# Mutating a minibinder against a Kribbella ABM domain-containing protein

Target sequence: METFEVRIAGFADVDEALAMQETVARVLCPEQEHNGPCEVPWGFSVDGPDQLVLGIYATAEKAASVVEDVRPAVEPREVTLMNGTPGRFDELADQYRIEHPAR

Starting minibinder: GRKKLRRFWRLFRIIVLGLLNYFQRGGELTEEEAEEVEEASEELAEDYPEVKEIIADVKENYADESPDEKIREVRRRLLKLLQ

Structure prediction before any mutation:
């Protein structure tokens, strides 16, 4: 498992990008009140004024699946999958370990 | 145990989404957004009293850092409450 970045581009400004957070979070974790954390640890950041960055900690196969789930929810914006930037989302691995102890 | 941890993840989500908005907007939130973050912080502080101090400290002592660095530090400190 490793960190990936799902980059969503095409926003007019940072406010528009930030407003998309909830839509994307709902794709990854549809039900907030269920018995645990989301299957995939995630966090948001912003690159420049026009890109929402979704960090995830997952297998490459799961990361590809996340991208395909996110893509229709954010149309017509472009969605790109990239390797995680070192140091940017390192805490997601810690979150995974807390949520999945000793397996 | 599991109920406390589930509450943590729900409130953690609300806080970190709201604080990224806060940091990216130069310290501004709508009234609704501010109430949501404050209520979530107060509720989480019932189980983890350090929550409000963590948020205040990052706002004050990371003021010159980028929004990305600020939200990363908030996430790291909140996750440490479970360790």
């Amino acid at each position: 498992m490793e960190t990936f970045e799902v980059r969503i581009a095409g926003f007019a400004d940072v406010d528009e990008a930030l407003a998309m957070q909830e839509t994307v979070a709902r794709v990854l974790c549809p039900e907030q009140e269920h018995n645990g954390p989301c299957e995939v640890p995630w966090g948001f950041s912003v690159d420049g004024p026009d890109q929402l960055v979704l960090g995830i900690y997952a297998t490459a196969e799961k990361a590809a699946s996340v991208v395909e789930d996110v893509r229709p929810a954010v149309e017509p914006r472009e969605v790109t999958l990239m390797n995680g930037t070192p140091g940017r989302f390192d805490e997601l691995a810690d979150q995974y370990r807390i949520e999945h102890p000793a397996r | 145990g599991r109920k406390k941890l589930r509450r943590f993840w729900r409130l953690f989500r609300i806080i970190v989404l709201g604080l990224l908005n806060y940091f990216q907007r130069g310290g501004e939130l709508t009234e609704e957004e501010a109430e949501e973050v404050e209520e979530a912080s107060e509720e989480l502080a019932e189980d983890y009293p350090e929550v409000k101090e963590i948020i205040a400290d990052v706002k004050e002592n990371y003021a010159d850092e980028s929004p990305d660095e600020k939200i990363r530090e908030v996430r790291r400190r909140l996750l440490k409450l479970l360790q």

All structures and binding outcomes here were computed, and none was measured.

## Design 1: asparagine 21 to alanine, isoleucine 71 to glutamine, glutamine 83 to aspartate

The starting binder served as the template, the best design so far, on which mutations were made. Its Asn21, in helix 1, hydrogen-bonded to target Gln21. Ile71, in helix 4, grazed target Phe44, and the terminal Gln83 rested against target Ile98.

Predicted binding was weaker than the template's. Asp83 formed a salt bridge with target Arg97 and Gln71 still grazed Phe44, but Ala21 only brushed target Leu18, and binder Arg75 lost its hydrogen bond to Phe44's backbone. The lost bonds may have outweighed the salt bridge, though no mutation could be singled out.

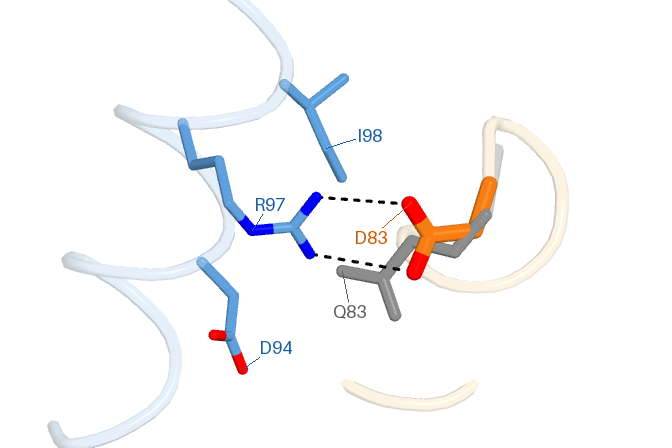
Glutamine 83 to aspartate, with the old side chain in gray, the new one in orange and target Asp94, Arg97 and Ile98 in blue. These views use one predicted model apiece and draw its polar contacts as dashes; the discussion ignores those that don't recur across predictions.

## Design 2: isoleucine 71 to leucine

This time Ile71, at the fringe of target Phe44, was changed alone. Predicted binding was essentially unchanged. Leucine reached Phe44 just as faintly, suggesting that branching mattered little at so marginal a contact.

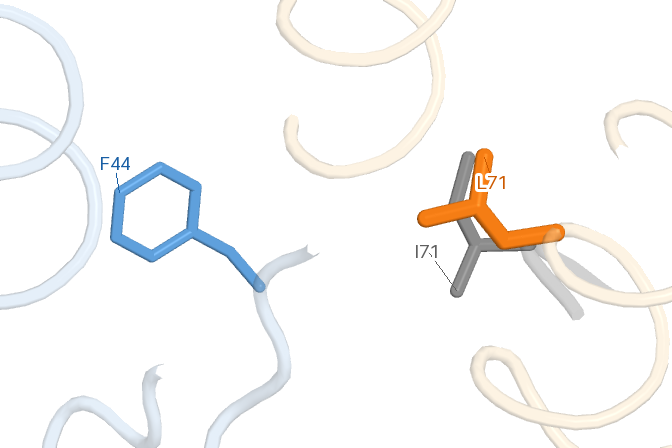
Isoleucine 71 to leucine, beside target Phe44.

## Design 3: leucine 79 to glutamate

Leu79, in helix 4, lay against Glu91, Gln95 and Ile98 on a target helix. Computed binding went down. Glutamate kept only the Glu91 contact and came close to target Asp94. Lost packing and repulsion between acids were the likely costs.

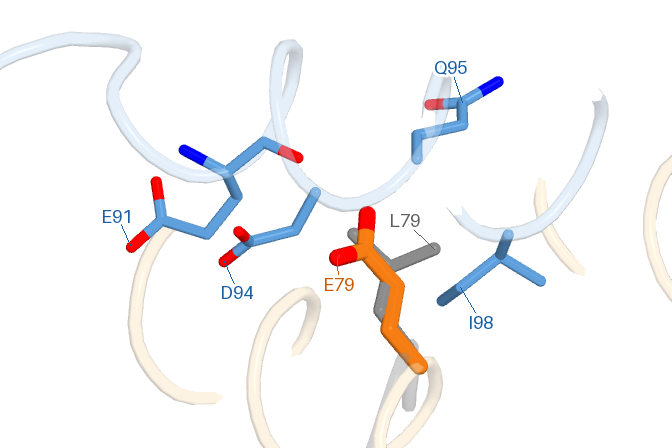
Leucine 79 to glutamate, with target Glu91, Asp94, Gln95 and Ile98.

## Design 4: asparagine 21 to leucine, arginine 75 to phenylalanine, leucine 79 to methionine

Alongside the contacts of Asn21 and Leu79, this design altered those of Arg75 in helix 4. That arginine hydrogen-bonded to the backbone of target Phe44, packed against Phe89 and Glu91, and formed a salt bridge with Glu91.

Predicted binding was much weaker, and the binder could not be placed reliably on the target. Leucine and phenylalanine cannot make side-chain hydrogen bonds or salt bridges, which offered a plausible but unconfirmed explanation.

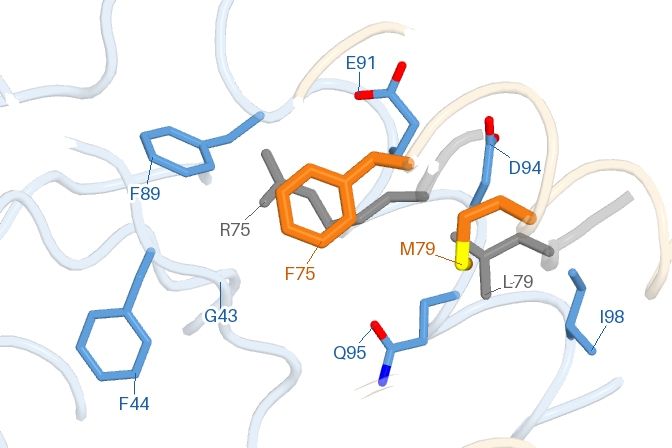
Arginine 75 to phenylalanine and leucine 79 to methionine, with target Phe44, Phe89, Glu91, Gln95 and Ile98.

## Design 5: leucine 82 to isoleucine

Leu82, at the end of helix 4, leaned on target Ile98. The design scored level with the template. Isoleucine kept the contact, so either hydrophobic shape seemed to serve.

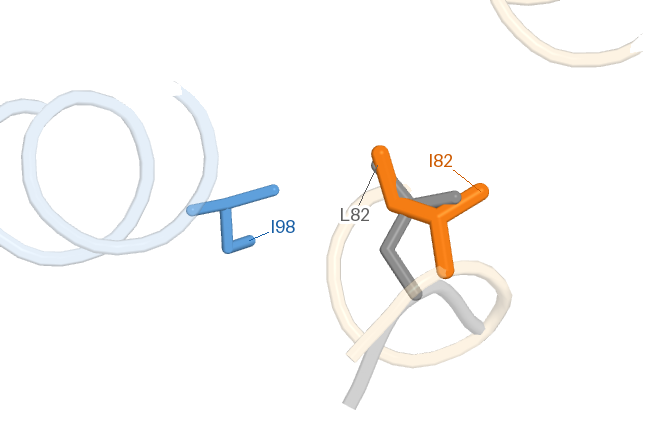
Leucine 82 to isoleucine, against target Ile98.

## Design 6: arginine 10 to methionine

In helix 1, Arg10 lay against Glu33 of a target loop. Predicted binding held steady. Methionine found no lasting partner, while binder Arg6 gained a hydrogen bond to the backbone of target His34. The Glu33 contact was probably minor or easily offset.

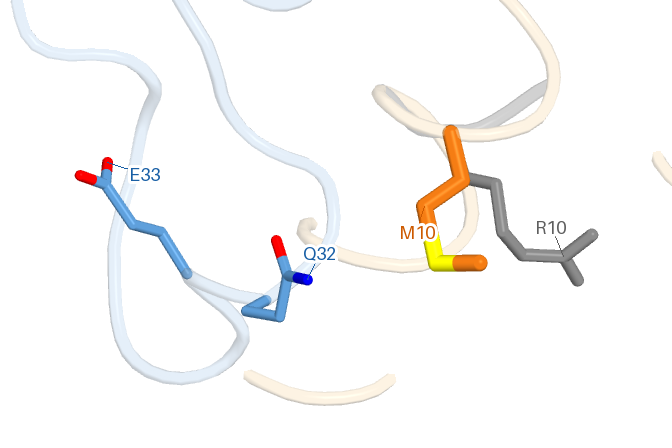
Arginine 10 to methionine, near target Gln32 and Glu33.

## Design 7: phenylalanine 12 to isoleucine, glutamine 24 to leucine, leucine 82 to isoleucine

In helix 1, Phe12 skimmed target Gln95, and Gln24 sat against the hydrophobic target residues Val14, Leu18 and Val46. Leu82 touched Ile98.

Computed binding fell sharply. Leu24 and Ile82 kept their partners, but Ile12 had no steady target contact. Binder Trp9 also lost target Ile98, and binder Leu20 lost target Leu18. Since Ile82 alone had been neutral, suspicion fell on positions 12 and 24, where a change may have disturbed how helix 1 sat.

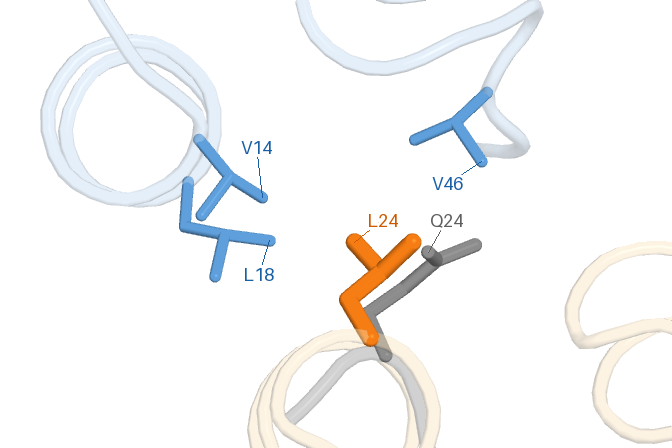
Glutamine 24 to leucine, among target Val14, Leu18 and Val46.

## Design 8: arginine 13 to lysine

Arg13, in helix 1, hydrogen-bonded to the backbone of target Cys29 and packed against Trp42. The mutation left predicted binding about the same. Lysine touched both residues and bonded to the backbone of target Gly36 instead. Either long, basic side chain could apparently reach a carbonyl in this loop.

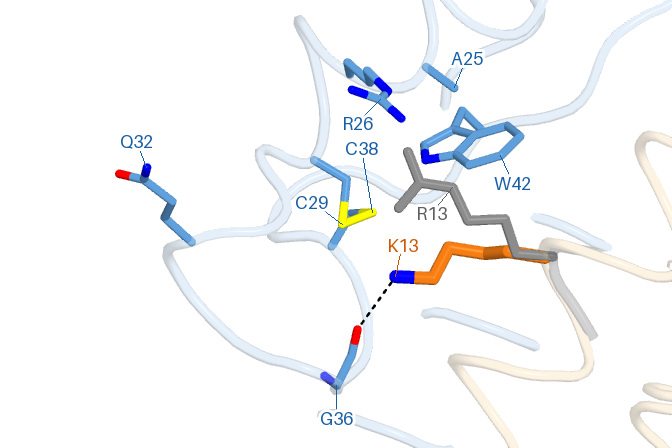
Arginine 13 to lysine, with target Cys29, Gly36, Cys38 and Trp42.

## Design 9: arginine 72 to aspartate

Arg72, in helix 4, lay alongside target Arg88. The design scored below the template. Aspartate might have been expected to pair with Arg88, but it lost that contact and sat near target Glu91, which probably repelled it. Binder Trp9 also slipped off target Ile98.

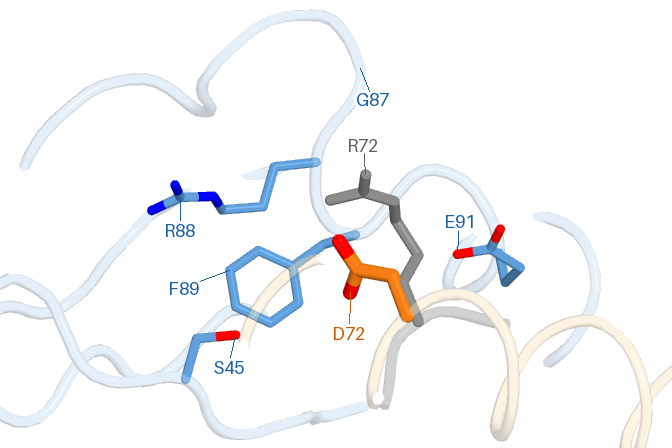
Arginine 72 to aspartate, near target Arg88, Phe89 and Glu91.

## Design 10: arginine 10 to tyrosine, arginine 75 to lysine, leucine 82 to threonine

In the template, Arg10 touched target Glu33, Arg75 linked Phe44, Phe89 and Glu91, and Leu82 met Ile98.

Predicted binding was reduced. Tyr10 moved to target His34 and Asn35. Lys75 kept the Glu91 salt bridge and bonded to the backbone of target Arg88, but left Phe44 and Phe89. Thr82 made no stable contact, and binder Arg72 came near the like charge of Arg88. Thinner packing along helix 4 may have contributed, though the mutations' effects could not be separated.

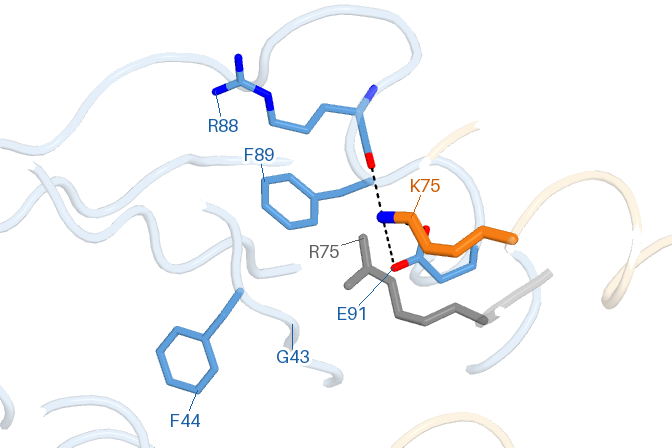
Arginine 75 to lysine, with target Phe44, Arg88, Phe89 and Glu91.

## Design 11: arginine 6 to glutamine

Early in helix 1, Arg6 rested on Asn35 in a target loop. Computed binding barely moved. Glutamine only brushed target His34 and Asn35, suggesting that this edge of the interface needed neither arginine's reach nor its charge.

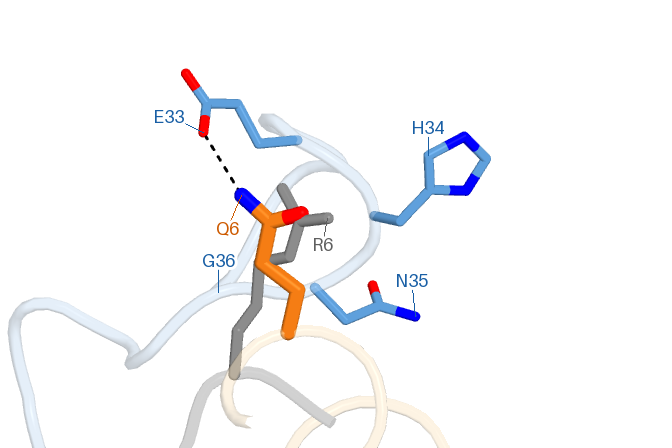
Arginine 6 to glutamine, beside target His34 and Asn35.

## Design 12: leucine 17 to glutamate

Leu17, midway along helix 1, packed against target Gln21, Trp42 and Phe44. Predicted binding was about the same as the template's. Yet glutamate gave up this packing and approached the acidic target Glu22. The contacts did not explain the tolerance.

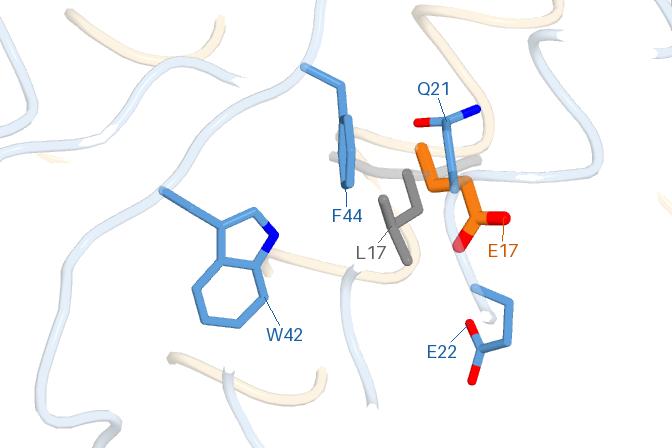
Leucine 17 to glutamate, with target Gln21, Glu22, Trp42 and Phe44.

## Design 13: tryptophan 9 to phenylalanine

Trp9, in helix 1, spanned target Pro37, Gln95, Ile98 and Glu99. The design scored on a par with the template. The smaller ring lost Pro37 but kept the others, so covering the target helix may have been enough.

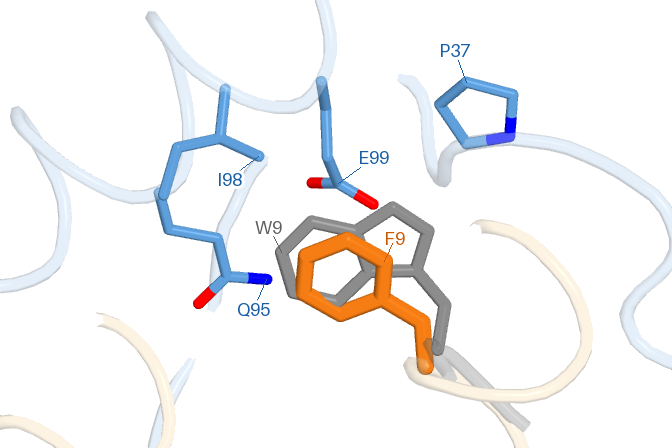
Tryptophan 9 to phenylalanine, with target Pro37, Gln95, Ile98 and Glu99.

## Design 14: leucine 20 to methionine

Leu20, in helix 1, nestled against target Leu18, Phe44 and Ser45. Predicted binding showed no clear change. Methionine, similarly hydrophobic and more flexible, kept the same partners, which probably explained the result. Binder Arg75 traded its bond to target Phe44 for bonds to the Trp42 backbone and Gln95.

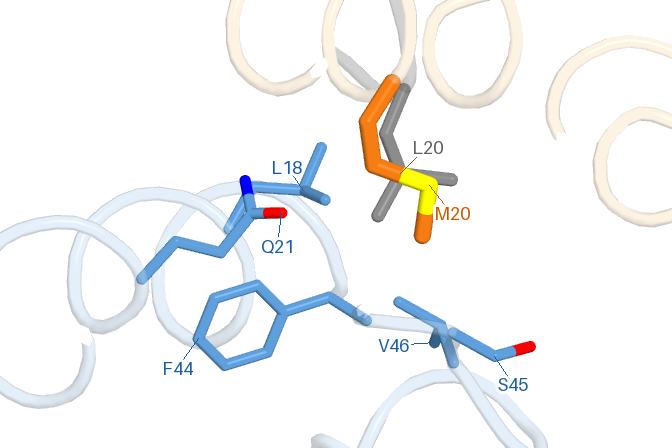
Leucine 20 to methionine, against target Leu18, Phe44 and Ser45.

## Design 15: arginine 76 to tyrosine, leucine 82 to phenylalanine, glutamine 83 to tryptophan

Arg76, in helix 4, hydrogen-bonded to the backbone of target Gly87, while Leu82 and Gln83 both touched target Ile98.

Together, these mutations were expected to hurt binding. Phe82 stayed on Ile98, but Tyr76 only grazed target Glu91 and Trp83 only grazed Asp94. The added rings seemed to offer little in return for the lost hydrogen bond and packing.

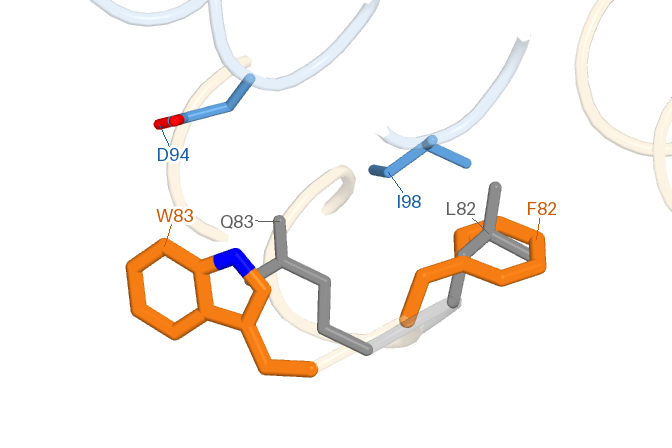
Glutamine 83 to tryptophan and leucine 82 to phenylalanine, near target Asp94 and Ile98.

## Design 16: leucine 17 to isoleucine

Leu17, which touched target Gln21, Trp42 and Phe44, was swapped for its isomer. Predicted binding was improved, and this design became the template.

Isoleucine packed only against Gln21, so the contacts did not account for the gain. With glutamate neutral here, hydrophobicity alone was a poor explanation. Isoleucine's branch near the backbone may have subtly improved the fit.

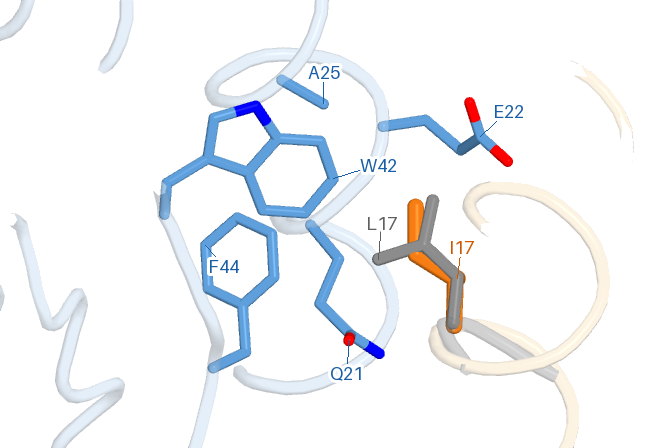
Leucine 17 to isoleucine, with target Gln21, Trp42 and Phe44.

## Design 17: lysine 4 to isoleucine, asparagine 21 to threonine, glutamine 24 to valine

In the Ile17 template, Lys4 in the N-terminal loop had no steady target contact. Asn21 hydrogen-bonded to target Gln21, and Gln24 touched target Leu18 and Val46.

Computed binding went up, and these mutations were carried forward. Ile4 grazed target Ile98. Thr21 kept the hydrogen bond and added packing against Leu18, as its hydroxyl and methyl groups allow. Val24 reached target Val14 as well as Leu18 and Val46. Binder Ile17 gained contact with target Phe44 and a backbone hydrogen bond to Gln21, and binder Arg13 met target Cys38.

Compact, branched side chains may have seated helix 1 more snugly, but none of these mutations was tested alone.

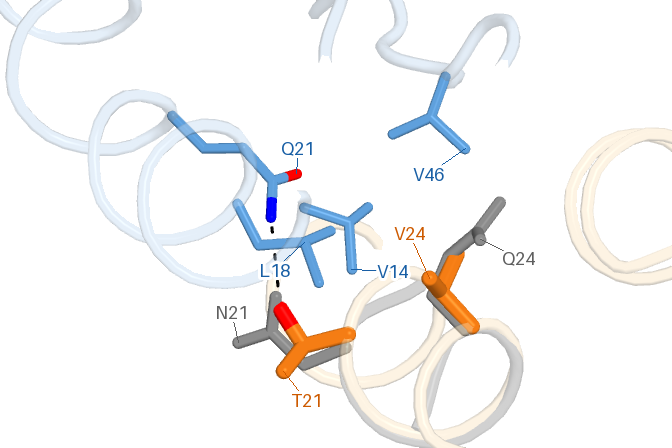
Glutamine 24 to valine and asparagine 21 to threonine, with target Val14, Leu18, Gln21 and Val46.

## What this target wants from a binder

Design 17 was the best overall, carrying Ile4, Ile17, Thr21 and Val24. Its predicted binding was far stronger than the starting binder's, and its interface was modelled with confidence.

Final sequence: GRKILRRFWRLFRIIVIGLLTYFVRGGELTEEEAEEVEEASEELAEDYPEVKEIIADVKENYADESPDEKIREVRRRLLKLLQ

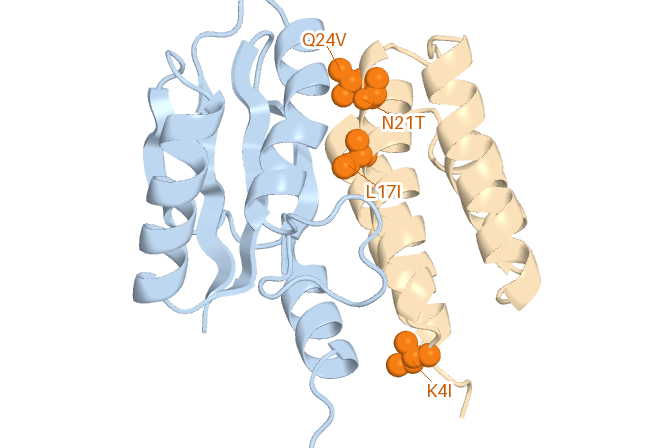
The final complex, with the target in pale blue, the binder in pale orange and side chains that differ from the start as orange spheres.

Along binder helix 1, the predictions favored isoleucine at 17, the only mutation to help on its own, and accepted leucine or methionine at 20. The favored combination put threonine at 21, keeping a hydrogen bond to target Gln21, and valine at 24, against target Val14, Leu18 and Val46. Either aromatic tried at 9 and either basic residue at 13 served, while 6 and 10 tolerated change.

Along helix 4, they favored keeping Arg75 paired with target Glu91, Leu79 against target Gln95 and Ile98, and leucine or isoleucine at 82. Binder salt bridges from Arg25 to target Asp15 and from Asp68 to target Arg88 remained in the final model but were never tested.

The clearest things to avoid were acids at 72 and 79, near target Glu91 and Asp94. Predicted binding also fell in combinations that removed hydrogen bonding at 21, replaced Arg75, paired Ile12 with Leu24, or loaded the C-terminal region with aromatics, though the individual causes remained uncertain.